# Shaping a minibinder for a DUF4410 domain-containing protein

Burying a greasy side chain can pay for binding, but burying a charge is costly unless it finds a partner. A site on a DUF4410 domain-containing protein from Myxococcota posed both problems at once, since its helices and strands mixed hydrophobic residues with charged ones. Every structure and binding effect described here was computed, and none was measured.

Target sequence: MEPLHHRAVPRRSLLALLFLGAAGLAMPARAEPAALASKRELPKGRPDVILDRLDLPDDLERAAQIRKQLREILKREVRRVTWGAGTGNRITYRFTVTRLTIEQQGDVVKVVCSATGRLPKGKVAKSHLSFGGPANKRSEVVRRVLEIVARGVVARLAELERERRGYN

Starting binder: MEVSEEELKEILRRLGIKDIVLYGGKIKFKVGDEVYEISVEQLQMLIEMGVENEEEVRFAFPDDEEARKAAEAVLKKLKSQ

The predicted pose of the binder on its target:
Amino acid sequence: MEPLHHRAVPRRSLLALLFLGAAGLAMPARAEPAALASKRELPKGRPDVILDRLDLPDDLERAAQIRKQLREILKREVRRVTWGAGTGNRITYRFTVTRLTIEQQGDVVKVVCSATGRLPKGKVAKSHLSFGGPANKRSEVVRRVLEIVARGVVARLAELERERRGYN
Amino acid sequence: MEVSEEELKEILRRLGIKDIVLYGGKIKFKVGDEVYEISVEQLQMLIEMGVENEEEVRFAFPDDEEARKAAEAVLKKLKSQ
Repeated sequence: MEPLHHRAVPRRSLLALLFLGAAGLAMPARAEPAALASKRELPKGRPDVILDRLDLPDDLERAAQIRKQLREILKREVRRVTWGAGTGNRITYRFTVTRLTIEQQGDVVKVVCSATGRLPKGKVAKSHLSFGGPANKRSEVVRRVLEIVARGVVARLAELERERRGYN
Repeated sequence: MEVSEEELKEILRRLGIKDIVLYGGKIKFKVGDEVYEISVEQLQMLIEMGVENEEEVRFAFPDDEEARKAAEAVLKKLKSQ
């Protein structure tokens, strides 16, 4: 790992510009979900998705802060996906961070995060990310890694739940 | 902002990348005759952090050669726009 980075923050990103355009031109994707929905009536409303347990590694530095961040992240992420269930349904899940290491060497901070999510019927989702970023942005790198890993777990859990319920 | 799997596919399509397959939390795609693979999480991070060049890619994915090669291919297509 080379500690050679003095670039703190991207000033301008062409990828961000493509992202903005892509978001505005995502019309075809909407058409496909509507076609699939014609086979089965989509559930109305939104289920109550409840985090039953949140486990962190033992001896994690600033565990209280990380726990608070993850609760807020997970709350947002579960609302961003469809579960194949609507109003009146309750879905519980567990989330476990199996690894979270934050190591700084000079001007670089490396964050490694692994997590699993579990549904009551034994289905498991996993996500992992290792990312190196500027040490003076340590908190932002940690937060982004947590967000991406949590998003991956939640998206997979929702996929598994939809599959169990007979949806795409 | 937040980037969904469908938005990732659309970003790649706008770069002229075809043969995009999502499976098992990974994105596989072709540029020319070369096939590339990168996890959804890695590509999301690339876009959200605004990675712009090869040095930043090496910095961001220090232990994952496949992710680095895929990210470099995406950046090359972006620069050819």

The 81-residue starting binder had no reliably modelled position on the target and served as the first lead. Each variant mutated the current lead and was compared with it.

## Variant 1: Glu41 and Phe61

Valine in place of Glu41 (helix 2), with leucine in place of Phe61 (a loop), was predicted to weaken binding. Neither design docked convincingly, so no contacts could explain the difference. The starting binder remained the current lead.

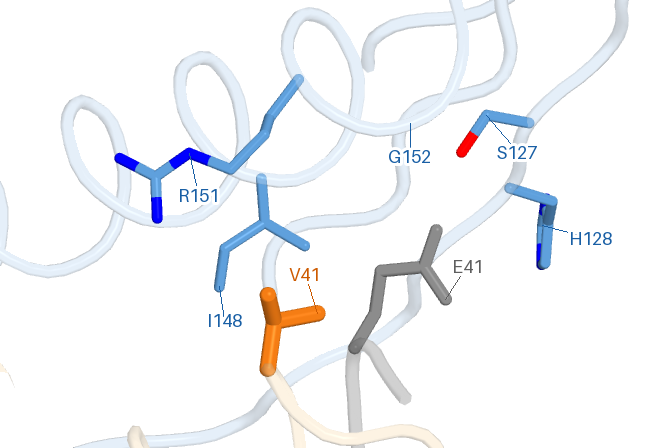
Valine in place of Glu41 near target Ser127, His128 and Ile148, with the old side chain gray, the new one orange and target residues blue. In every panel, a dashed line is a polar contact in that particular model; the text counts only contacts that most of the models share.

## Variant 2: Glu41 and Pro62

With aspartate in place of Glu41 and phenylalanine in place of loop residue Pro62, predicted affinity was far higher. A defined complex emerged. Asp41 hydrogen-bonded to the target's Ser127 and touched its Ile148, while Phe62 lay against target strand residues Lys110, Ser130, Phe131 and Gly132. A flat ring plausibly suited the surface beside a glycine, though this variant could not separate the mutations. Both entered the current lead.

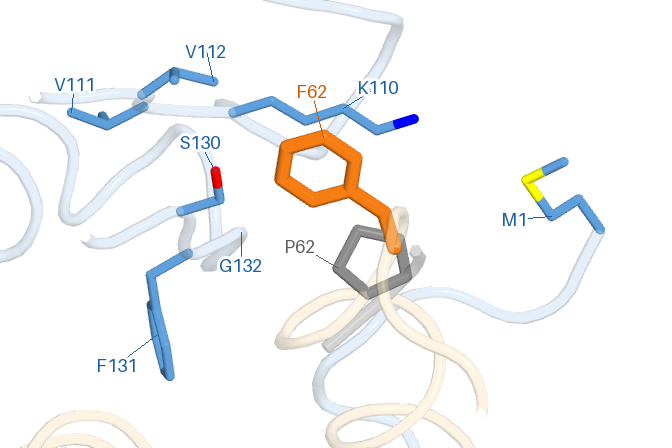
Phenylalanine in place of Pro62, with target Lys110, Ser130, Phe131 and Gly132.

## Variant 3: Arg14 and Glu55

Valine in place of Arg14 (helix 1) and glycine in place of Glu55 (helix 3) had a negative predicted effect. Arg14 had hydrogen-bonded to the backbone of target Gly21, whereas valine only grazed target Leu18. Position 55 had no lasting contact either way, but glycine may have loosened its helix. The pair was dropped.

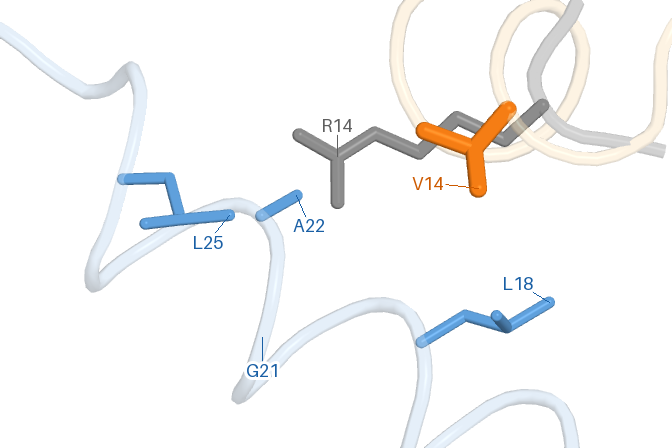
Valine in place of Arg14, with target Leu18, Gly21 and Ala22.

## Variant 4: Val3 and Glu52

Isoleucine in place of Val3 (helix 1) and valine in place of Glu52 (a loop) were predicted to weaken binding sharply. Ile3 still met the target's Phe19, but position 52 left target Ser13. The binder also shifted, and its Phe61 lost target Phe131, so the cost probably extended beyond the mutated sites. Neither mutation was kept.

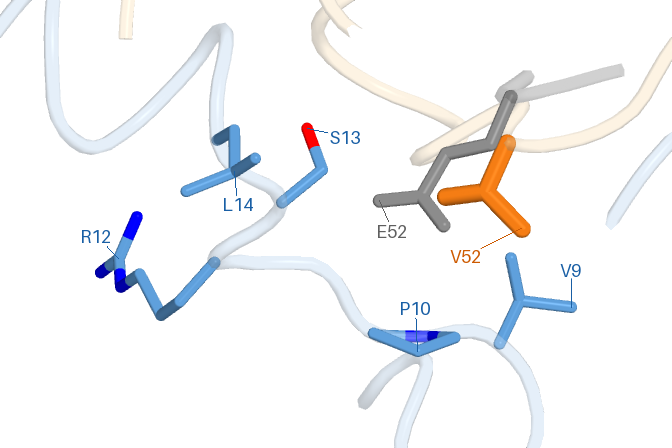
Valine in place of Glu52, with target Arg12, Ser13 and Leu14.

## Variant 5: Val3, Leu46 and Glu48

Predicted affinity was much lower with isoleucine in place of Val3 and, in helix 2, arginine in place of Leu46 and aspartate in place of Glu48. Leu46 had rested on target Leu15, and Glu48 had formed a salt bridge with target Arg151. Adding charge at a greasy contact and shortening the acid could each have hurt. The variant lacked a dependable binding mode and was discarded.

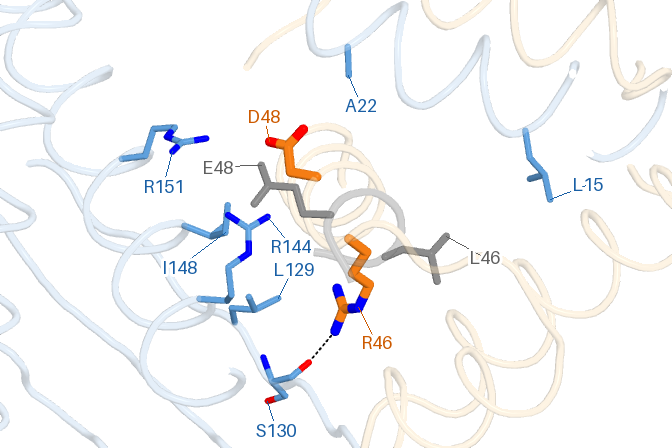
Arginine in place of Leu46 and aspartate in place of Glu48, with target Leu15, Arg144 and Arg151.

## Variant 6: Glu2

Aspartate in place of Glu2, in the N-terminal loop, left predicted binding essentially unchanged. Glu2 had paired with target Arg80 while lying near the like-charged target Glu77. Asp2 avoided that repulsion and bridged to both Arg80 and Arg151, but binder Glu10 lost target Leu25. A tidier charge pattern brought no net gain, and the current lead stood.

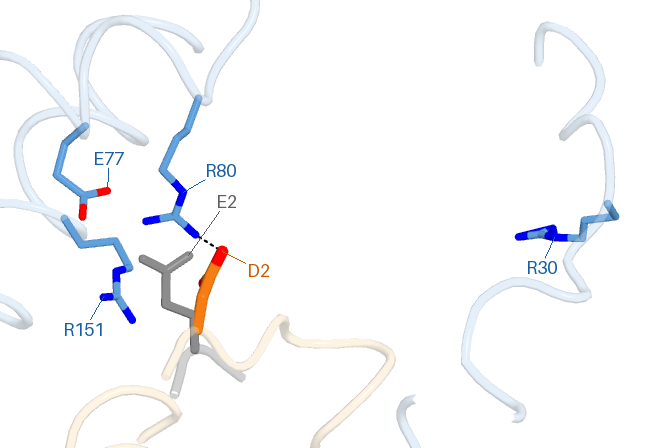
Aspartate in place of Glu2, with target Glu77, Arg80 and Arg151.

## Variant 7: Leu8

Glycine in place of Leu8 (helix 1) was predicted to strengthen binding. Neither residue held a contact with the target. Elsewhere, binder Gln44 gained target Ile148, while binder Glu10 and Met45 lost target Leu25 and Val145, respectively. These contacts did not explain the gain, which was presumably indirect. Gly8 joined the current lead.

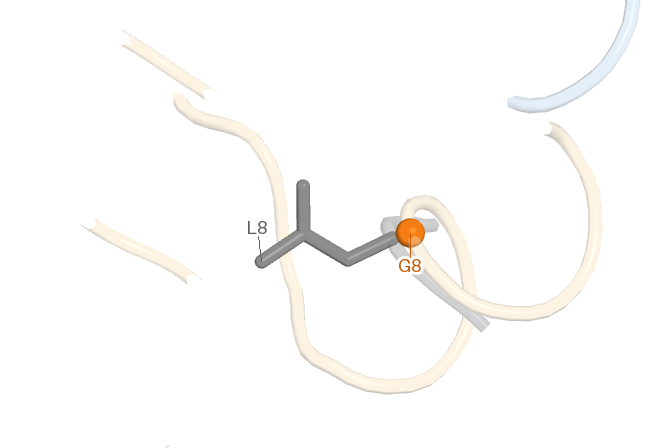
Glycine in place of Leu8, with no target residue close enough to draw.

## Variant 8: Met1, Gln44 and Glu48

The predicted effect was negative for tryptophan in place of each of Met1, Gln44 and Glu48. Position 1 left the target's Phe19. In helix 2, Trp44 reached Phe19 but gave up glutamine's contact with target Ile148 and hydrogen bond to target Arg151. Trp48 merely leaned on target Arg144, where glutamate had made a salt bridge. Bulk apparently could not replace these polar pairings, and the mutations were dropped.

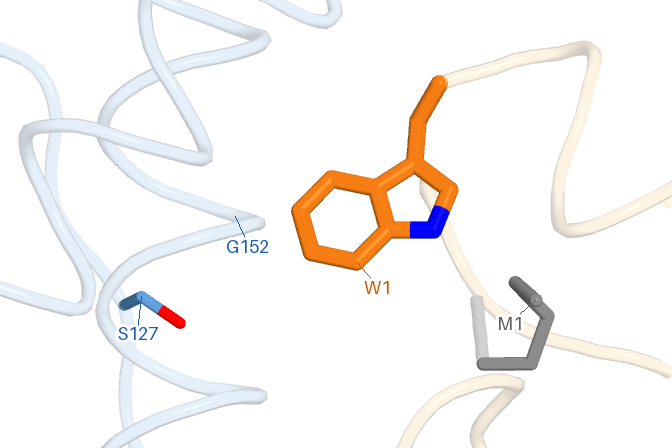
Tryptophan in place of Met1 near target Ser127 and Gly152, with the old binder laid onto the new pose.

## Variant 9: Glu2 and Gln44

Aspartate in place of Glu2 and methionine in place of Gln44 made little difference to predicted affinity. Position 2 lost its salt bridges to target Arg80 and Arg151, and position 44 traded target Ile148 and Arg151 for Phe19. Binder Glu48 picked up Arg151 and binder Met45 regained target Val145, perhaps offsetting the losses. The current lead stayed.

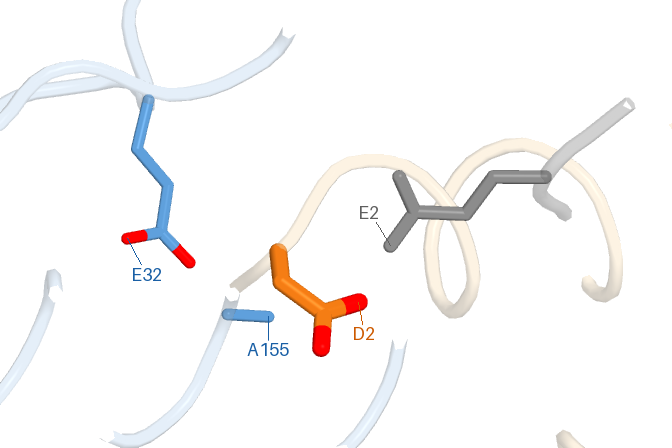
Aspartate in place of Glu2 near target Glu32 and Ala155, with the old binder laid onto the new pose.

## Variant 10: Phe59 and Phe62

Alanine in place of Phe59 (helix 3), together with leucine in place of Phe62, was predicted to weaken binding greatly. Ala59 kept target Val108 but no longer reached Gly132 and Gly133. Leu62 left the strand surface that the ring had covered and only brushed target Gln105. Removing both rings seemed to strip this patch of much of its packing, so the phenylalanines stayed.

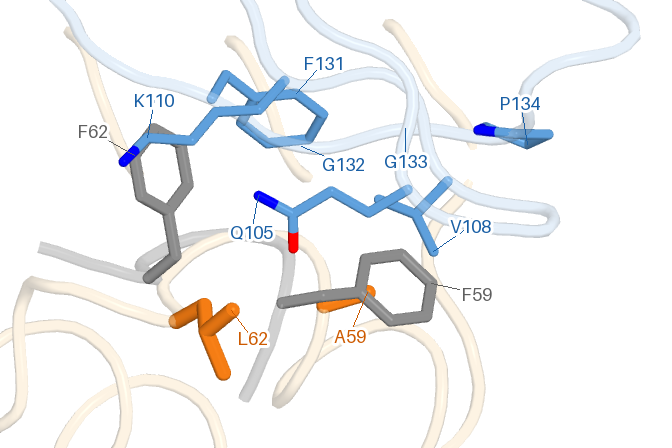
Alanine in place of Phe59 and leucine in place of Phe62, with target Gln105, Val108, Phe131 and Gly132.

## Variant 11: Glu7, Phe62 and Leu78

Alanine in place of Glu7 (helix 1), methionine in place of Phe62 and glutamate in place of Leu78 (helix 4) had a strongly negative predicted effect. The binder could no longer be placed reliably. Glu7 had only skimmed the target, but Phe62 had covered its strands and Leu78 had met its Leu14 and Leu15. Losing either hydrophobic contact might have been responsible. All three mutations were discarded.

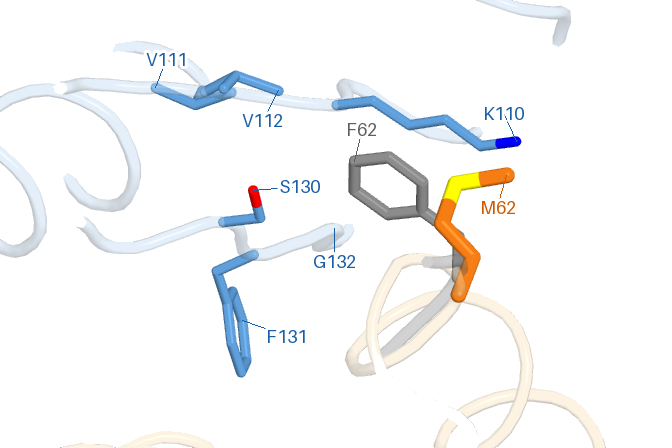
Methionine in place of Phe62 near target Lys110, Val112 and Phe131, with the variant laid onto the earlier design's pose.

## Variant 12: Met45, Glu48 and Phe59

Predicted affinity was far lower with alanine in place of Met45 (helix 2), arginine in place of Glu48 and alanine in place of Phe59. Ala45 retained target Leu129 and Phe131 but fell short of Arg144 and Ile148, and Ala59 again lost the target's glycines. Arg48 paired with target Glu147 but faced the positive Arg144 and Arg151. Thinner packing and repulsion probably both contributed. The binder shifted, and the variant was set aside.

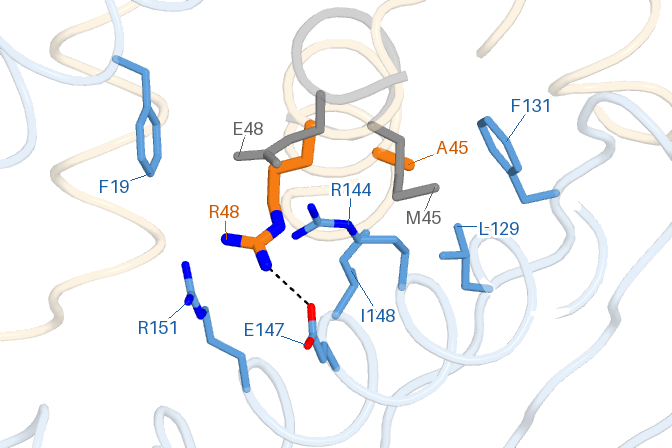
Alanine in place of Met45 and arginine in place of Glu48, with target Phe131, Arg144, Glu147 and Arg151.

## Variant 13: Ala60

Lysine in place of Ala60 (helix 3) was on its own predicted to weaken binding severely. Ala60 had nestled against target Phe131, with a backbone-to-backbone hydrogen bond to target Gly132. So close an approach probably left no room for a long, charged side chain. No credible complex remained, and alanine was retained.

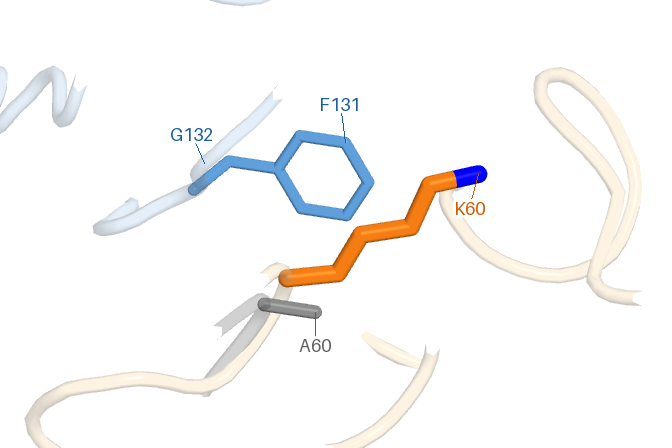
Lysine in place of Ala60, with target Phe131 and Gly132.

## Variant 14: Gln42

For aspartate in place of Gln42 (helix 2), the predicted effect was strongly negative. Gln42 had only brushed target Leu129, yet the variant had no well-defined placement. That slight contact did not explain the loss, although a charge beside a hydrophobic surface may have been costly to shield from water. Glutamine stayed.

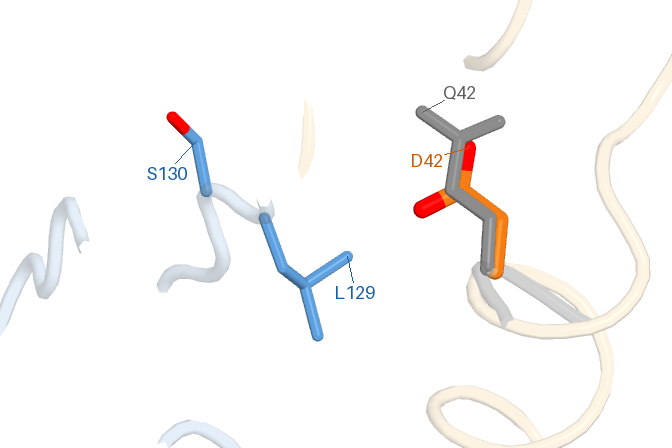
Aspartate in place of Gln42 near target Leu129 and Ser130, with the variant laid onto the earlier design's pose.

## Variant 15: Arg14 and Phe59

Tryptophan in place of Arg14 and glutamate in place of Phe59 lowered predicted affinity. Trp14 lost arginine's hold on target Gly21 and Ala22. Glu59 kept target Val108 and formed a salt bridge with Lys110, but left Gly132 and Gly133. The binder moved, and its Glu2 lost its salt bridges. The new ion pair apparently could not cover these losses, and neither mutation was kept.

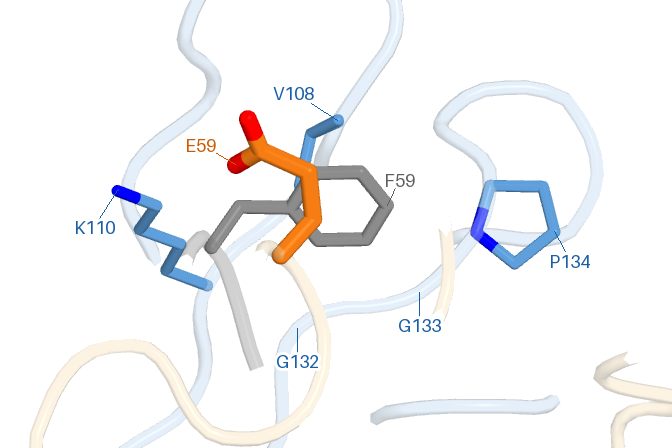
Glutamate in place of Phe59, with target Val108, Lys110, Gly132 and Gly133.

## Variant 16: Phe62

Leucine in place of Phe62, this time alone, gave much lower predicted affinity. The ring had spanned target Lys110, Val112, Ser130, Phe131 and Gly132, whereas leucine settled on nothing. A new salt bridge from binder Asp63 to Lys110 did not compensate. Hydrophobicity alone thus seemed insufficient, pointing to the ring's size and flatness. Phe62 remained.

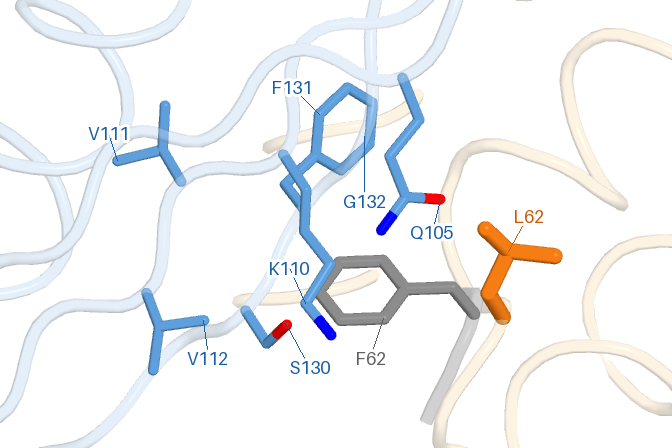
Leucine in place of Phe62, with target Lys110, Val112, Ser130, Phe131 and Gly132.

## Variant 17: Glu2, Arg14 and Asp41

Aspartate in place of Glu2, valine in place of Arg14 and glutamate in place of Asp41 were together predicted to strengthen binding. The binder repositioned. Asp2 left the target's arginine salt bridges for its Ala155, Arg156 and Glu159, making a backbone hydrogen bond to Glu159 despite their like charges. Val14 gave up target Gly21 and Ala22 for Leu15, which binder Ile11 also reached. Glu41 kept target Ile148 and added Leu129 and a hydrogen bond to Ser127.

Asp2 and Val14 had appeared earlier without a gain, so the benefit may have come from Glu41 or from the combination. All three entered the current lead.

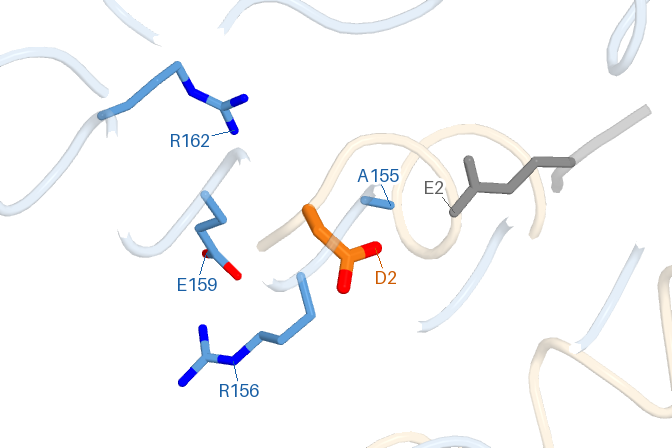
Aspartate in place of Glu2 near target Ala155, Arg156 and Glu159, with the old binder laid onto the new pose.

## Variant 18: Glu10, Met45 and Glu48

Leucine in place of Glu10 (helix 1), arginine in place of Met45 and aspartate in place of Glu48 were predicted to weaken binding drastically. Glu10 had made no lasting contact, but Met45 had sat among target Leu129, Phe131, Val141, Val145 and Ile148, and Glu48 had bridged target Arg144 and Arg151. Arginine probably suited that greasy pocket poorly, and the shorter acid may have lacked reach. The variant docked unconvincingly and was dropped.

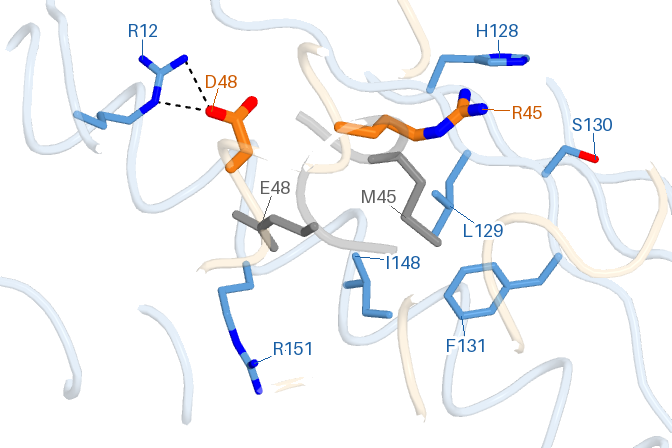
Arginine in place of Met45 and aspartate in place of Glu48, with target Leu129, Phe131, Ile148 and Arg151.

## What the predictions favored

Variant 17 was the best design overall, with a confidently modelled interface and far higher predicted affinity than the start. It carried Asp2, Gly8, Val14 and Phe62, while position 41 had returned to glutamate.

Final binder: MDVSEEEGKEILRVLGIKDIVLYGGKIKFKVGDEVYEISVEQLQMLIEMGVENEEEVRFAFFDDEEARKAAEAVLKKLKSQ

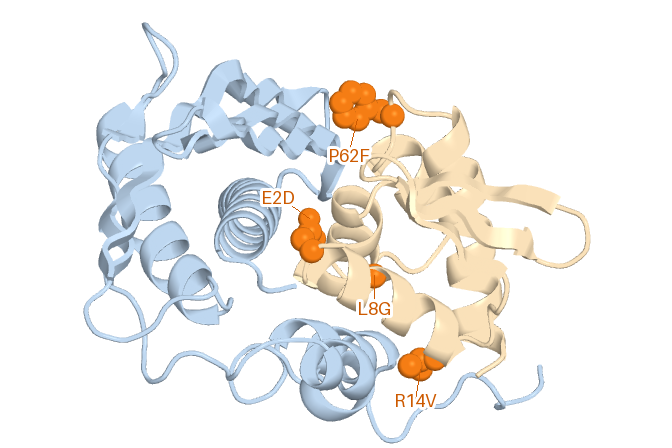
The final complex, with the target pale blue, the binder pale orange and side chains that differ from the start as orange spheres.

The predictions favored close packing on the target's strand from Leu129 to Gly133. Single mutations gave the clearest support to an aromatic ring at binder position 62, a small residue at 60 and neutral glutamine at 42. Binder Phe59 and Phe61 extended this patch.

Evidence from combined mutations was less certain. It favored a long hydrophobic side chain at binder position 45, between the target's strand and helix, and glutamate at 48, facing target Arg144 and Arg151. In the final model, binder Glu41 supplied a hydrogen bond to target Ser127, while binder Ile11, Val14 and Ile47 covered the greasy patch around target Leu15 and Phe19. Position 2 accepted either acid, and Gly8 helped for unclear reasons.

The predictions argued against removing the rings, enlarging position 60, placing charges against hydrophobic surfaces or pointing a positive residue at the target's arginines. Extra salt bridges did not rescue variants that had lost their packing.